# Mutating a minibinder against an SRPBCC domain-containing protein

The target, an SRPBCC domain-containing protein or one domain of it: MQATEQTTIRWPEEFQPDRCAVHVRNELEIAAPASHVWSWLVHARLWPTYYDNSHNVVFVTDTDSSILRENTRFTWRTFDVNLQSQVREYVEGERIAWDARGLLGLYVYHAWLIIPRDEHNCLVITEEAQHGLPARMSKLFFPNRMYTQHQRWLEQLQLMAKQGLPSEK

The starting binder, 78 residues long: DFSVFRGLSPEEKEAKRQEGADILADHPDEAHDVLLHIVATASLPPEEKAELYRELAEALRRGEPILRERRRETGEPQ

Folding the sequences together gives this model.
């Protein structure tokens, strides 16, 4: 498949991967409807229930919701790092991306793209790019950690999406 | 993985330490805090974190005279 605007991540200028200290790309063909994967992905309050590298998801805006939307600000912990995050791209059922800031100049952009194959299958792509000294040092000493965990997130999304949709309770 | 150095030869470990020191060469005010951050965010048992800290701190110490000399040669502020 040739890469096109519809099949690739849309990067803000400051996060073009060749300008960032770190860039990781993952994908998985998921045996579940795209809408199911989307529902679990955007239901950020439930991330810790199925992705054990996520903790303490707290919405700063949209506080009466458990679902991310355009411009939602939220905080959470991942890789033992506290992040202040904001959704920057939101195309219902198709794309979501957020930037985030951590201590010591860590500044990241994490993007998702869901491409339906048929009623029961989709391709899910996720990529992250990072700036900052902590990112450079983490890549040097733990070069496979983010790739491994993001692949696990994709695998857990498949498991949850195959079972159904998130409960609203 | 528990250790970034698992499976590396002594030469490869030293190269990793030197590369870390080179990255931090332009950031002397942040270097120690970044080392602490890397150790704190490693998903390792406490004794392995202590070993990681010692290895990184030793690499930074060994590189400090060379990095300071390199800065003088380039005219950068100390």

The site centres on a largely hydrophobic helical stretch of the target, from Leu133 to Phe141, followed by Phe142, Pro143 and Arg145. Target Asp80, Val81 and Leu104 also contribute. All structures and binding effects described here, however plausible, are computed rather than measured.

## Trial 1: Glu14Gln + His37Phe

Binder Glu14, in helix 1, makes no steady target contact, while His37, in helix 2, rests on target Leu104 and Pro134. What does replacing both do?

The variant is superior by the score, and both mutations carry forward. Gln14 stays off the interface, while Phe37 keeps both partners and adds target Val81. Phenylalanine probably suits this nonpolar patch better, though the two effects are not separated.

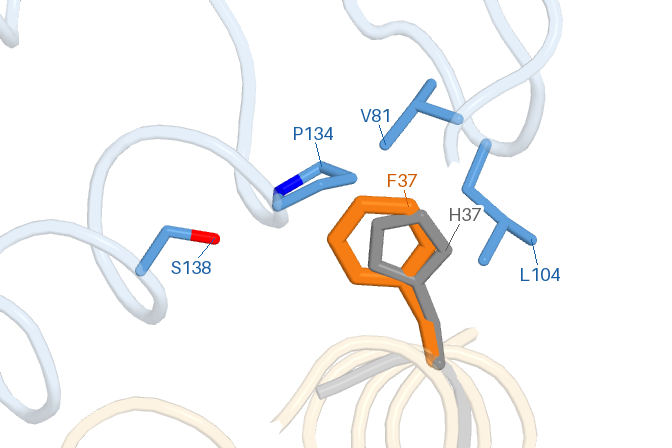
His37Phe beside target Val81, Leu104 and Pro134, with the old side chain gray, the new one orange and target residues blue. The close-ups each come from a single predicted structure, whose polar contacts are dashed; some don't hold up in repeat predictions, and the text doesn't count them.

## Trial 2: Ser3Val + Val4Phe

In the binder's opening loop, Ser3 has no steady partner and Val4 touches target Phe141 and Pro143. How do larger hydrophobic residues fare?

They are far inferior by the score to the best design so far. Neither holds a target contact, and the binder shifts, suggesting that the ring cannot fit where valine sits.

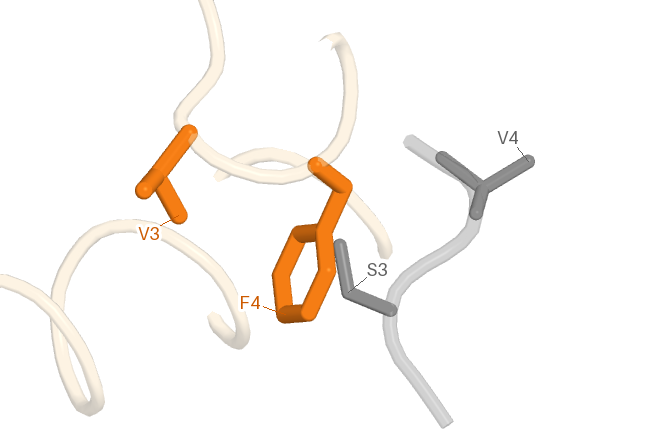
Ser3Val + Val4Phe, with the old binder laid onto the new pose and no target residue near enough to draw.

## Trial 3: Val34Glu

Binder Val34, in helix 2, lies against target Leu104, Leu133 and Met137. What happens with glutamate there?

The result is inferior by the score. Glu34 keeps those neighbours and adds target Pro134, but burying a charge among them probably costs more than the contact returns.

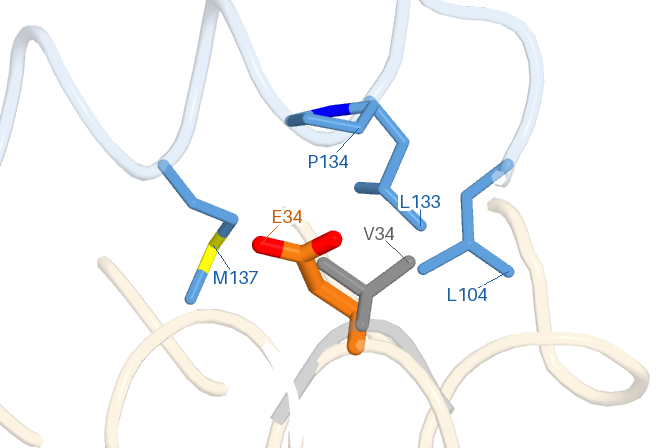
Val34Glu among target Leu104, Leu133, Pro134 and Met137.

## Trial 4: Val4Tyr + Phe37Lys

Binder Val4 meets target Phe141 and Pro143, and Phe37 covers target Val81, Leu104 and Pro134. What follows when tyrosine and lysine take over?

By the score, this pair is far inferior. Tyr4 retains only Pro143 and Lys37 only Leu104. The binder moves, and its Thr41 loses a backbone hydrogen bond to target Arg145. Bulk at 4 and charge at 37 may both contribute.

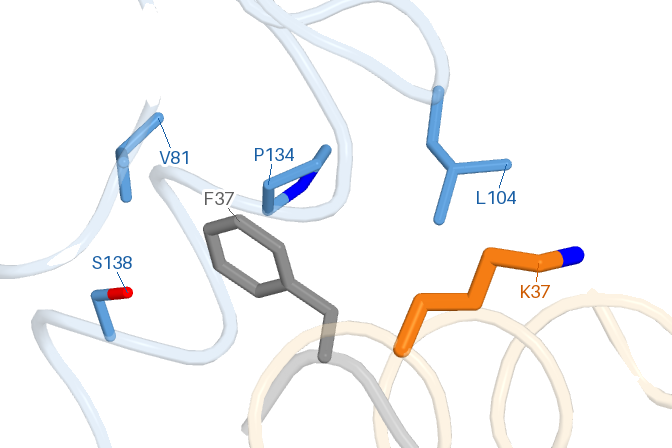
Phe37Lys near target Val81, Leu104 and Pro134.

## Trial 5: Ser3Trp + Ala42Thr

Binder Ser3 has no lasting contact, and Ala42, in the loop after helix 2, touches target Phe142. What does enlarging both do?

It gives a design inferior by the score. Trp3 finds no partner, Thr42 stays on Phe142, and binder Thr41 loses target Asp80. The branched threonine may crowd the loop.

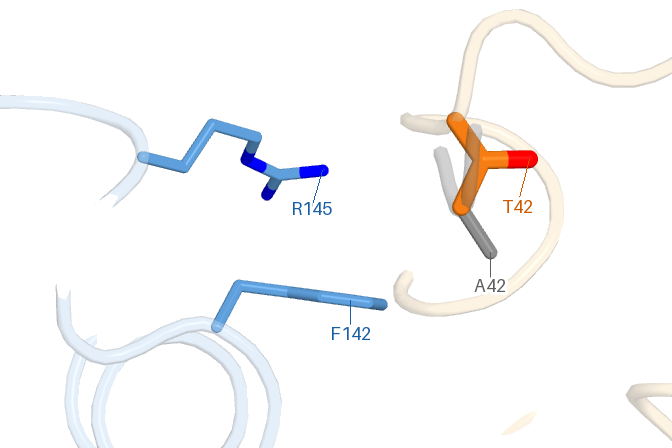
Ala42Thr with target Phe142 and Arg145.

## Trial 6: Ser3Trp + Ile23Met

What if the same tryptophan accompanies a mutation of binder Ile23, which contacts target Met137 from helix 1?

This combination is far inferior by the score. The binder cannot be placed reliably, so there are no contacts to explain why.

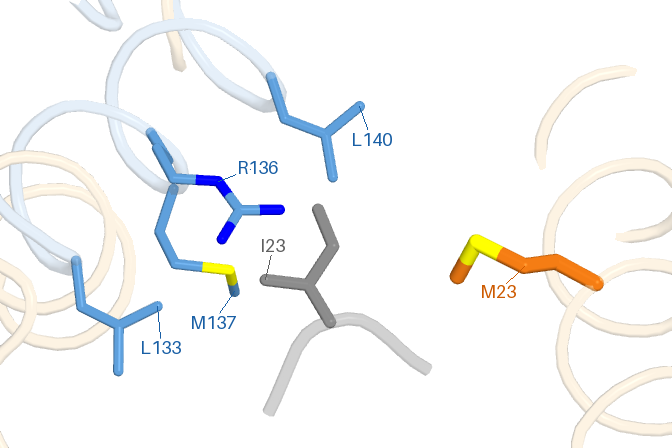
Ile23Met laid onto the earlier design's pose, near target Leu133, Arg136, Met137 and Leu140.

## Trial 7: Phe2Tyr

Phe2, in the binder's opening loop, leans on target Arg145. Does adding a hydroxyl matter?

Tyrosine is superior by the score and is kept. It leaves Arg145 and only grazes target Phe141 and Phe142, so the contacts do not explain the gain.

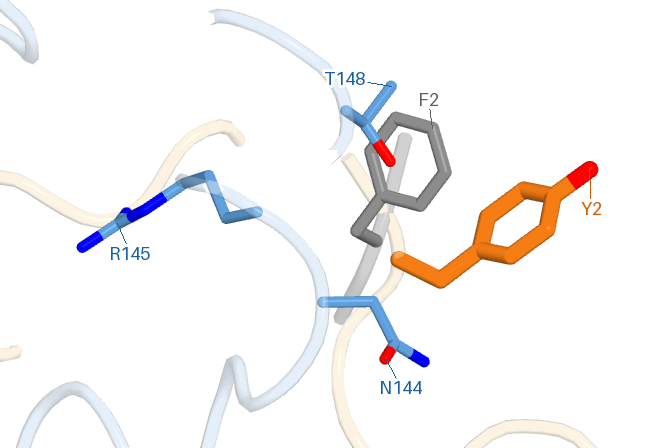
Phe2Tyr with target Asn144, Arg145 and Thr148.

## Trial 8: Ala59Val + Pro65Ala

Neither Ala59 nor Pro65, both in binder helix 3, steadily touches the target. What comes of mutating them?

The pair is superior by the score and joins the best design so far. Val59 reaches target Phe141, Ala65 remains off the interface, and binder Ser43 gains a hydrogen bond to target Asp80. Valine may fill a gap, while removing proline may steady the helix; either could account for the gain.

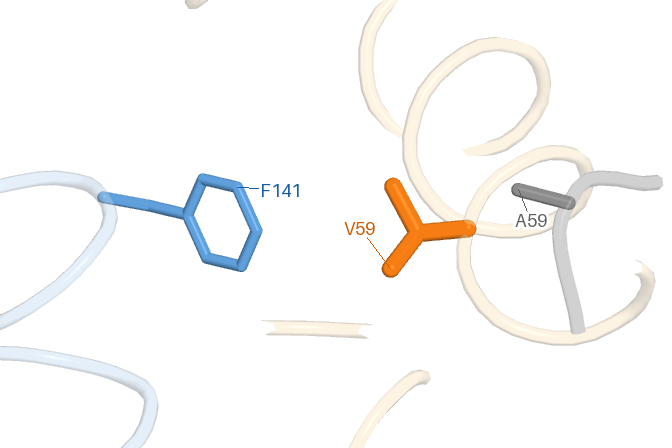
Ala59Val beside target Phe141.

## Trial 9: Phe37Asn + Thr41Asn

In binder helix 2, Phe37 covers target Val81, Leu104 and Pro134, while Thr41 touches target Asp80 and Val81 and makes a backbone hydrogen bond to Arg145. How do two asparagines compare?

They are inferior by the score. Asn37 holds only Leu104, and Asn41 keeps its packing but loses the hydrogen bond. Both losses plausibly matter.

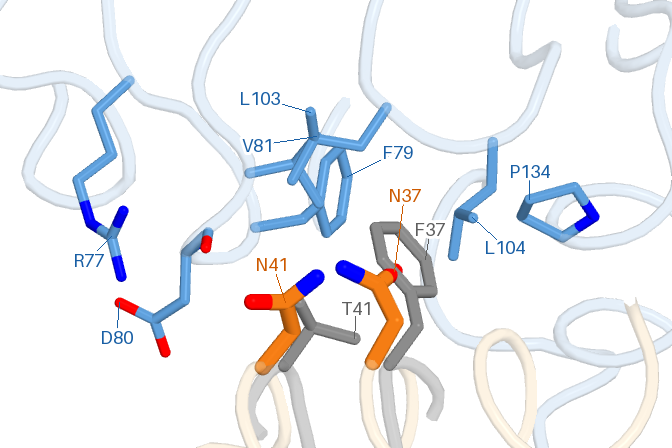
Phe37Asn + Thr41Asn near target Asp80, Val81, Leu104 and Pro134.

## Trial 10: Tyr2Ala + Leu56Val

Binder Tyr2 now just brushes target Phe142, and Leu56, in helix 3, sits against target Phe141. What does trimming both do?

The variant is about level by the score and is not adopted. Both smaller residues keep their contacts. Binder Lys16 loses its hydrogen bond to the backbone of target Leu140, while binder Val4 gains a backbone bond with Phe141, so the changes may cancel.

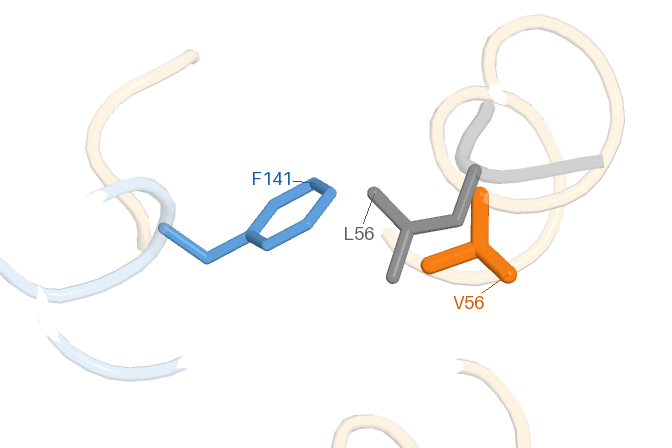
Leu56Val beside target Phe141.

## Trial 11: Val4Ile + Leu24Asp

Binder Val4 now touches target Phe141 and Phe142, and Leu24, in helix 1, meets target Met137. How do isoleucine and aspartate fare?

The design is far inferior by the score, and no dependable binding arrangement emerges. A charge beside Met137 is the likelier cause, although neither mutation is tested alone.

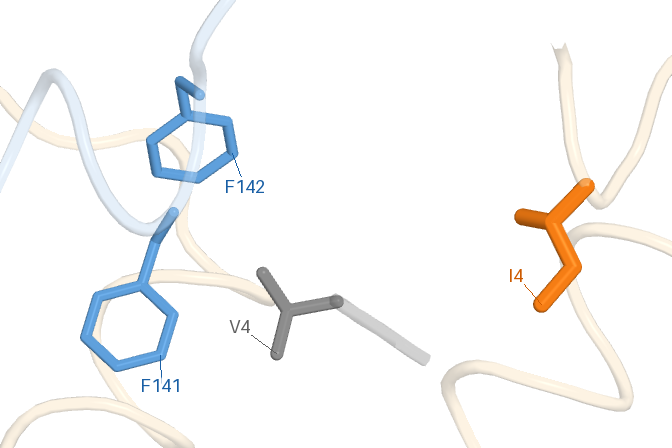
Val4Ile laid onto the earlier design's pose, near target Phe141 and Phe142.

## Trial 12: Leu52Ile

Binder Leu52, in helix 3, presses on target Phe142. What does its isomer do?

Isoleucine proves inferior by the score. It scarcely reaches Phe142, binder Val4 loses that ring, and binder Lys16 loses its hydrogen bond. Branching nearer the backbone probably fits this spot less well.

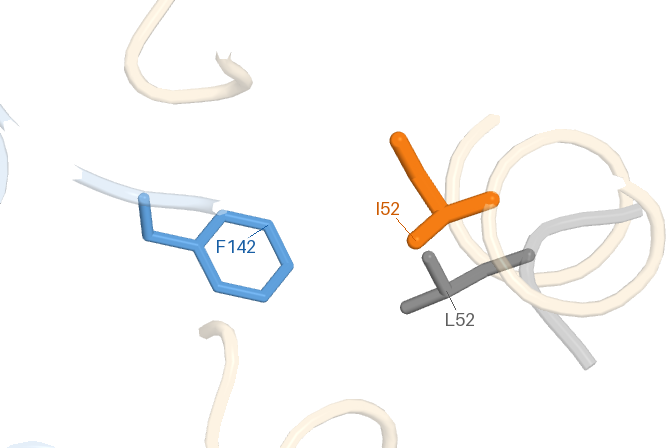
Leu52Ile beside target Phe142.

## Trial 13: Phe5Val + Ile23Met

Phe5, in the binder's opening loop, contacts target Phe141, and Ile23 now meets target Arg136 and Met137. What if one shrinks and the other lengthens?

By the score, the outcome is inferior. Met23 adds target Leu140, but Val5 has no steady contact. Losing the aromatic pairing may outweigh the addition, or methionine may itself be unfavorable.

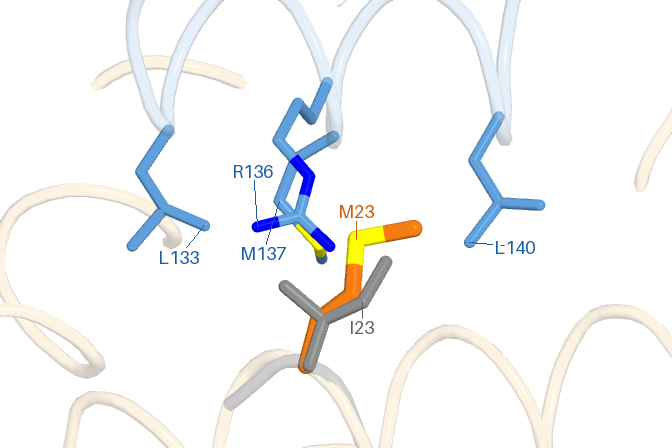
Ile23Met with target Arg136, Met137 and Leu140.

## Trial 14: Ile23Val + Ala42Thr

Binder Ile23 lies on target Arg136 and Met137, and Ala42 on target Phe142. What about less bulk at 23 and more at 42?

The exchange is inferior by the score. Both positions keep their partners, but binder Ile38 loses target Ser138, perhaps reflecting subtly disturbed packing.

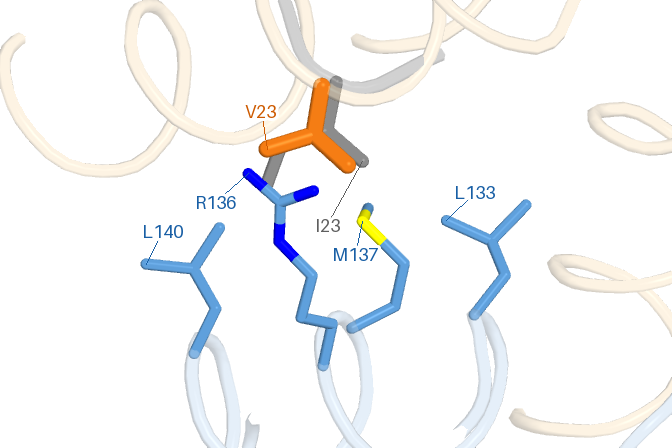
Ile23Val near target Arg136 and Met137.

## Trial 15: Val4Pro + Ala42Leu

Binder Val4 and Ala42 share target Phe142, with Val4 also on Phe141. How do proline and leucine compare?

Together they are inferior by the score. Their contacts persist, but binder Thr41 and Ser43 lose target Asp80, and Thr41 also leaves target Val81. Despite contacts gained elsewhere, leucine may displace its neighbours.

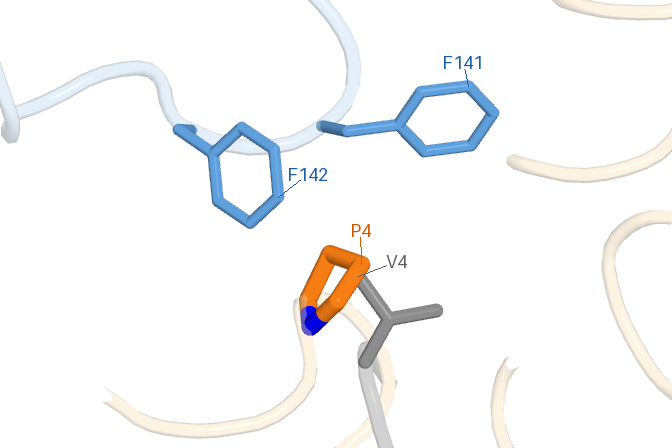
Val4Pro beside target Phe141 and Phe142.

## Trial 16: Val4Ile + Ala42Leu

Against those same target rings, what happens when isoleucine at 4 accompanies the leucine?

This version is also inferior by the score. Both residues hold their contacts, while binder Ile38 loses target Ser138. Crowding at 42 would fit every variant tried there, but each carries a second mutation.

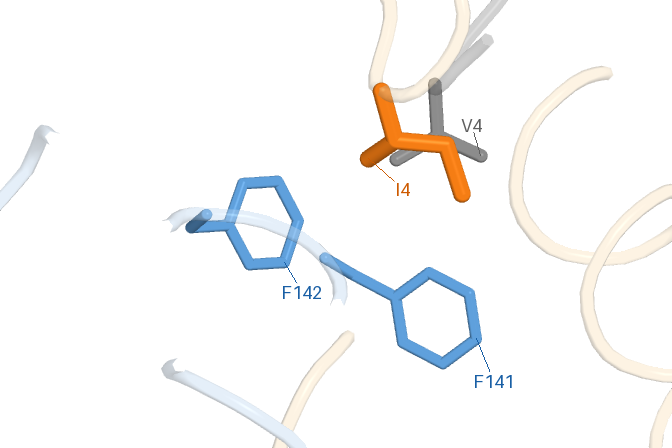
Val4Ile beside target Phe141 and Phe142.

## Trial 17: Phe37Asp

Binder Phe37 spans target Val81, Leu104 and Pro134. What does aspartate alone do there?

It leaves the design inferior by the score. Asp37 touches only Leu104, and binder Ile38 loses target Ser138 and Phe142. As with lysine and asparagine, a polar side chain seems unable to cover this patch.

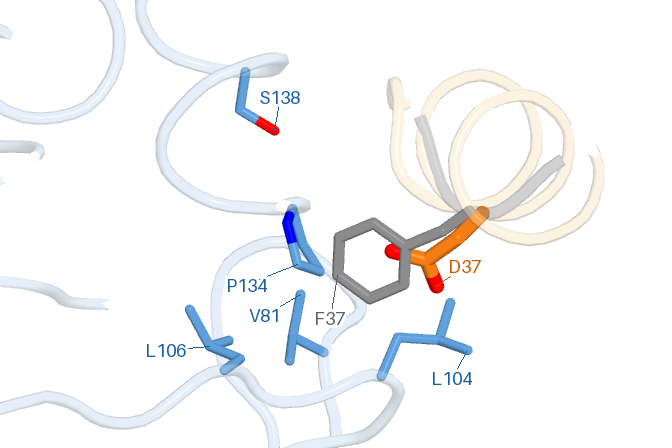
Phe37Asp near target Val81, Leu104, Leu106 and Pro134.

## The resulting design

The overall best comes from trial 8 and carries Phe2Tyr + Glu14Gln + His37Phe + Ala59Val + Pro65Ala. It is far superior to the start by the score, and its interface is predicted with confidence.

Its sequence: DYSVFRGLSPEEKQAKRQEGADILADHPDEAHDVLLFIVATASLPPEEKAELYRELAEVLRRGEAILRERRRETGEPQ

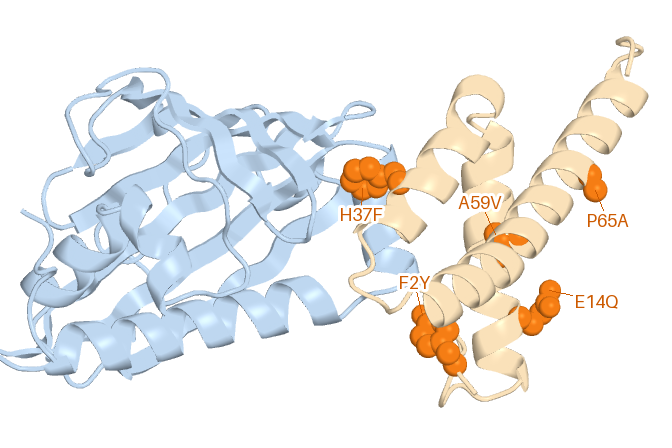
The final complex, with the target pale blue, the binder pale orange and side chains that differ from the start as orange spheres.

## What this target wants from a binder

The predictions favor a closely fitted hydrophobic face. Binder position 37 is best served by phenylalanine across target Val81, Leu104 and Pro134, while binder Ile23, Leu24, Val34 and Ile38 surround target Met137 with aliphatic side chains. Target Phe141 and Phe142 take nonpolar partners in binder Val4, Phe5, Ala42, Leu52, Leu56 and Val59, with leucine's shape preferred at 52. Binder Lys16, Thr41 and Ser43 supply the modelled hydrogen bonds, and tyrosine is favored over phenylalanine at 2 for unclear reasons.

The predictions argue against acidic residues at 34 and 37. Less certainly, because the evidence comes from paired mutations, they also disfavor other polar residues at 37, aspartate at 24, aromatic rings at 4 and side chains larger than alanine at 42.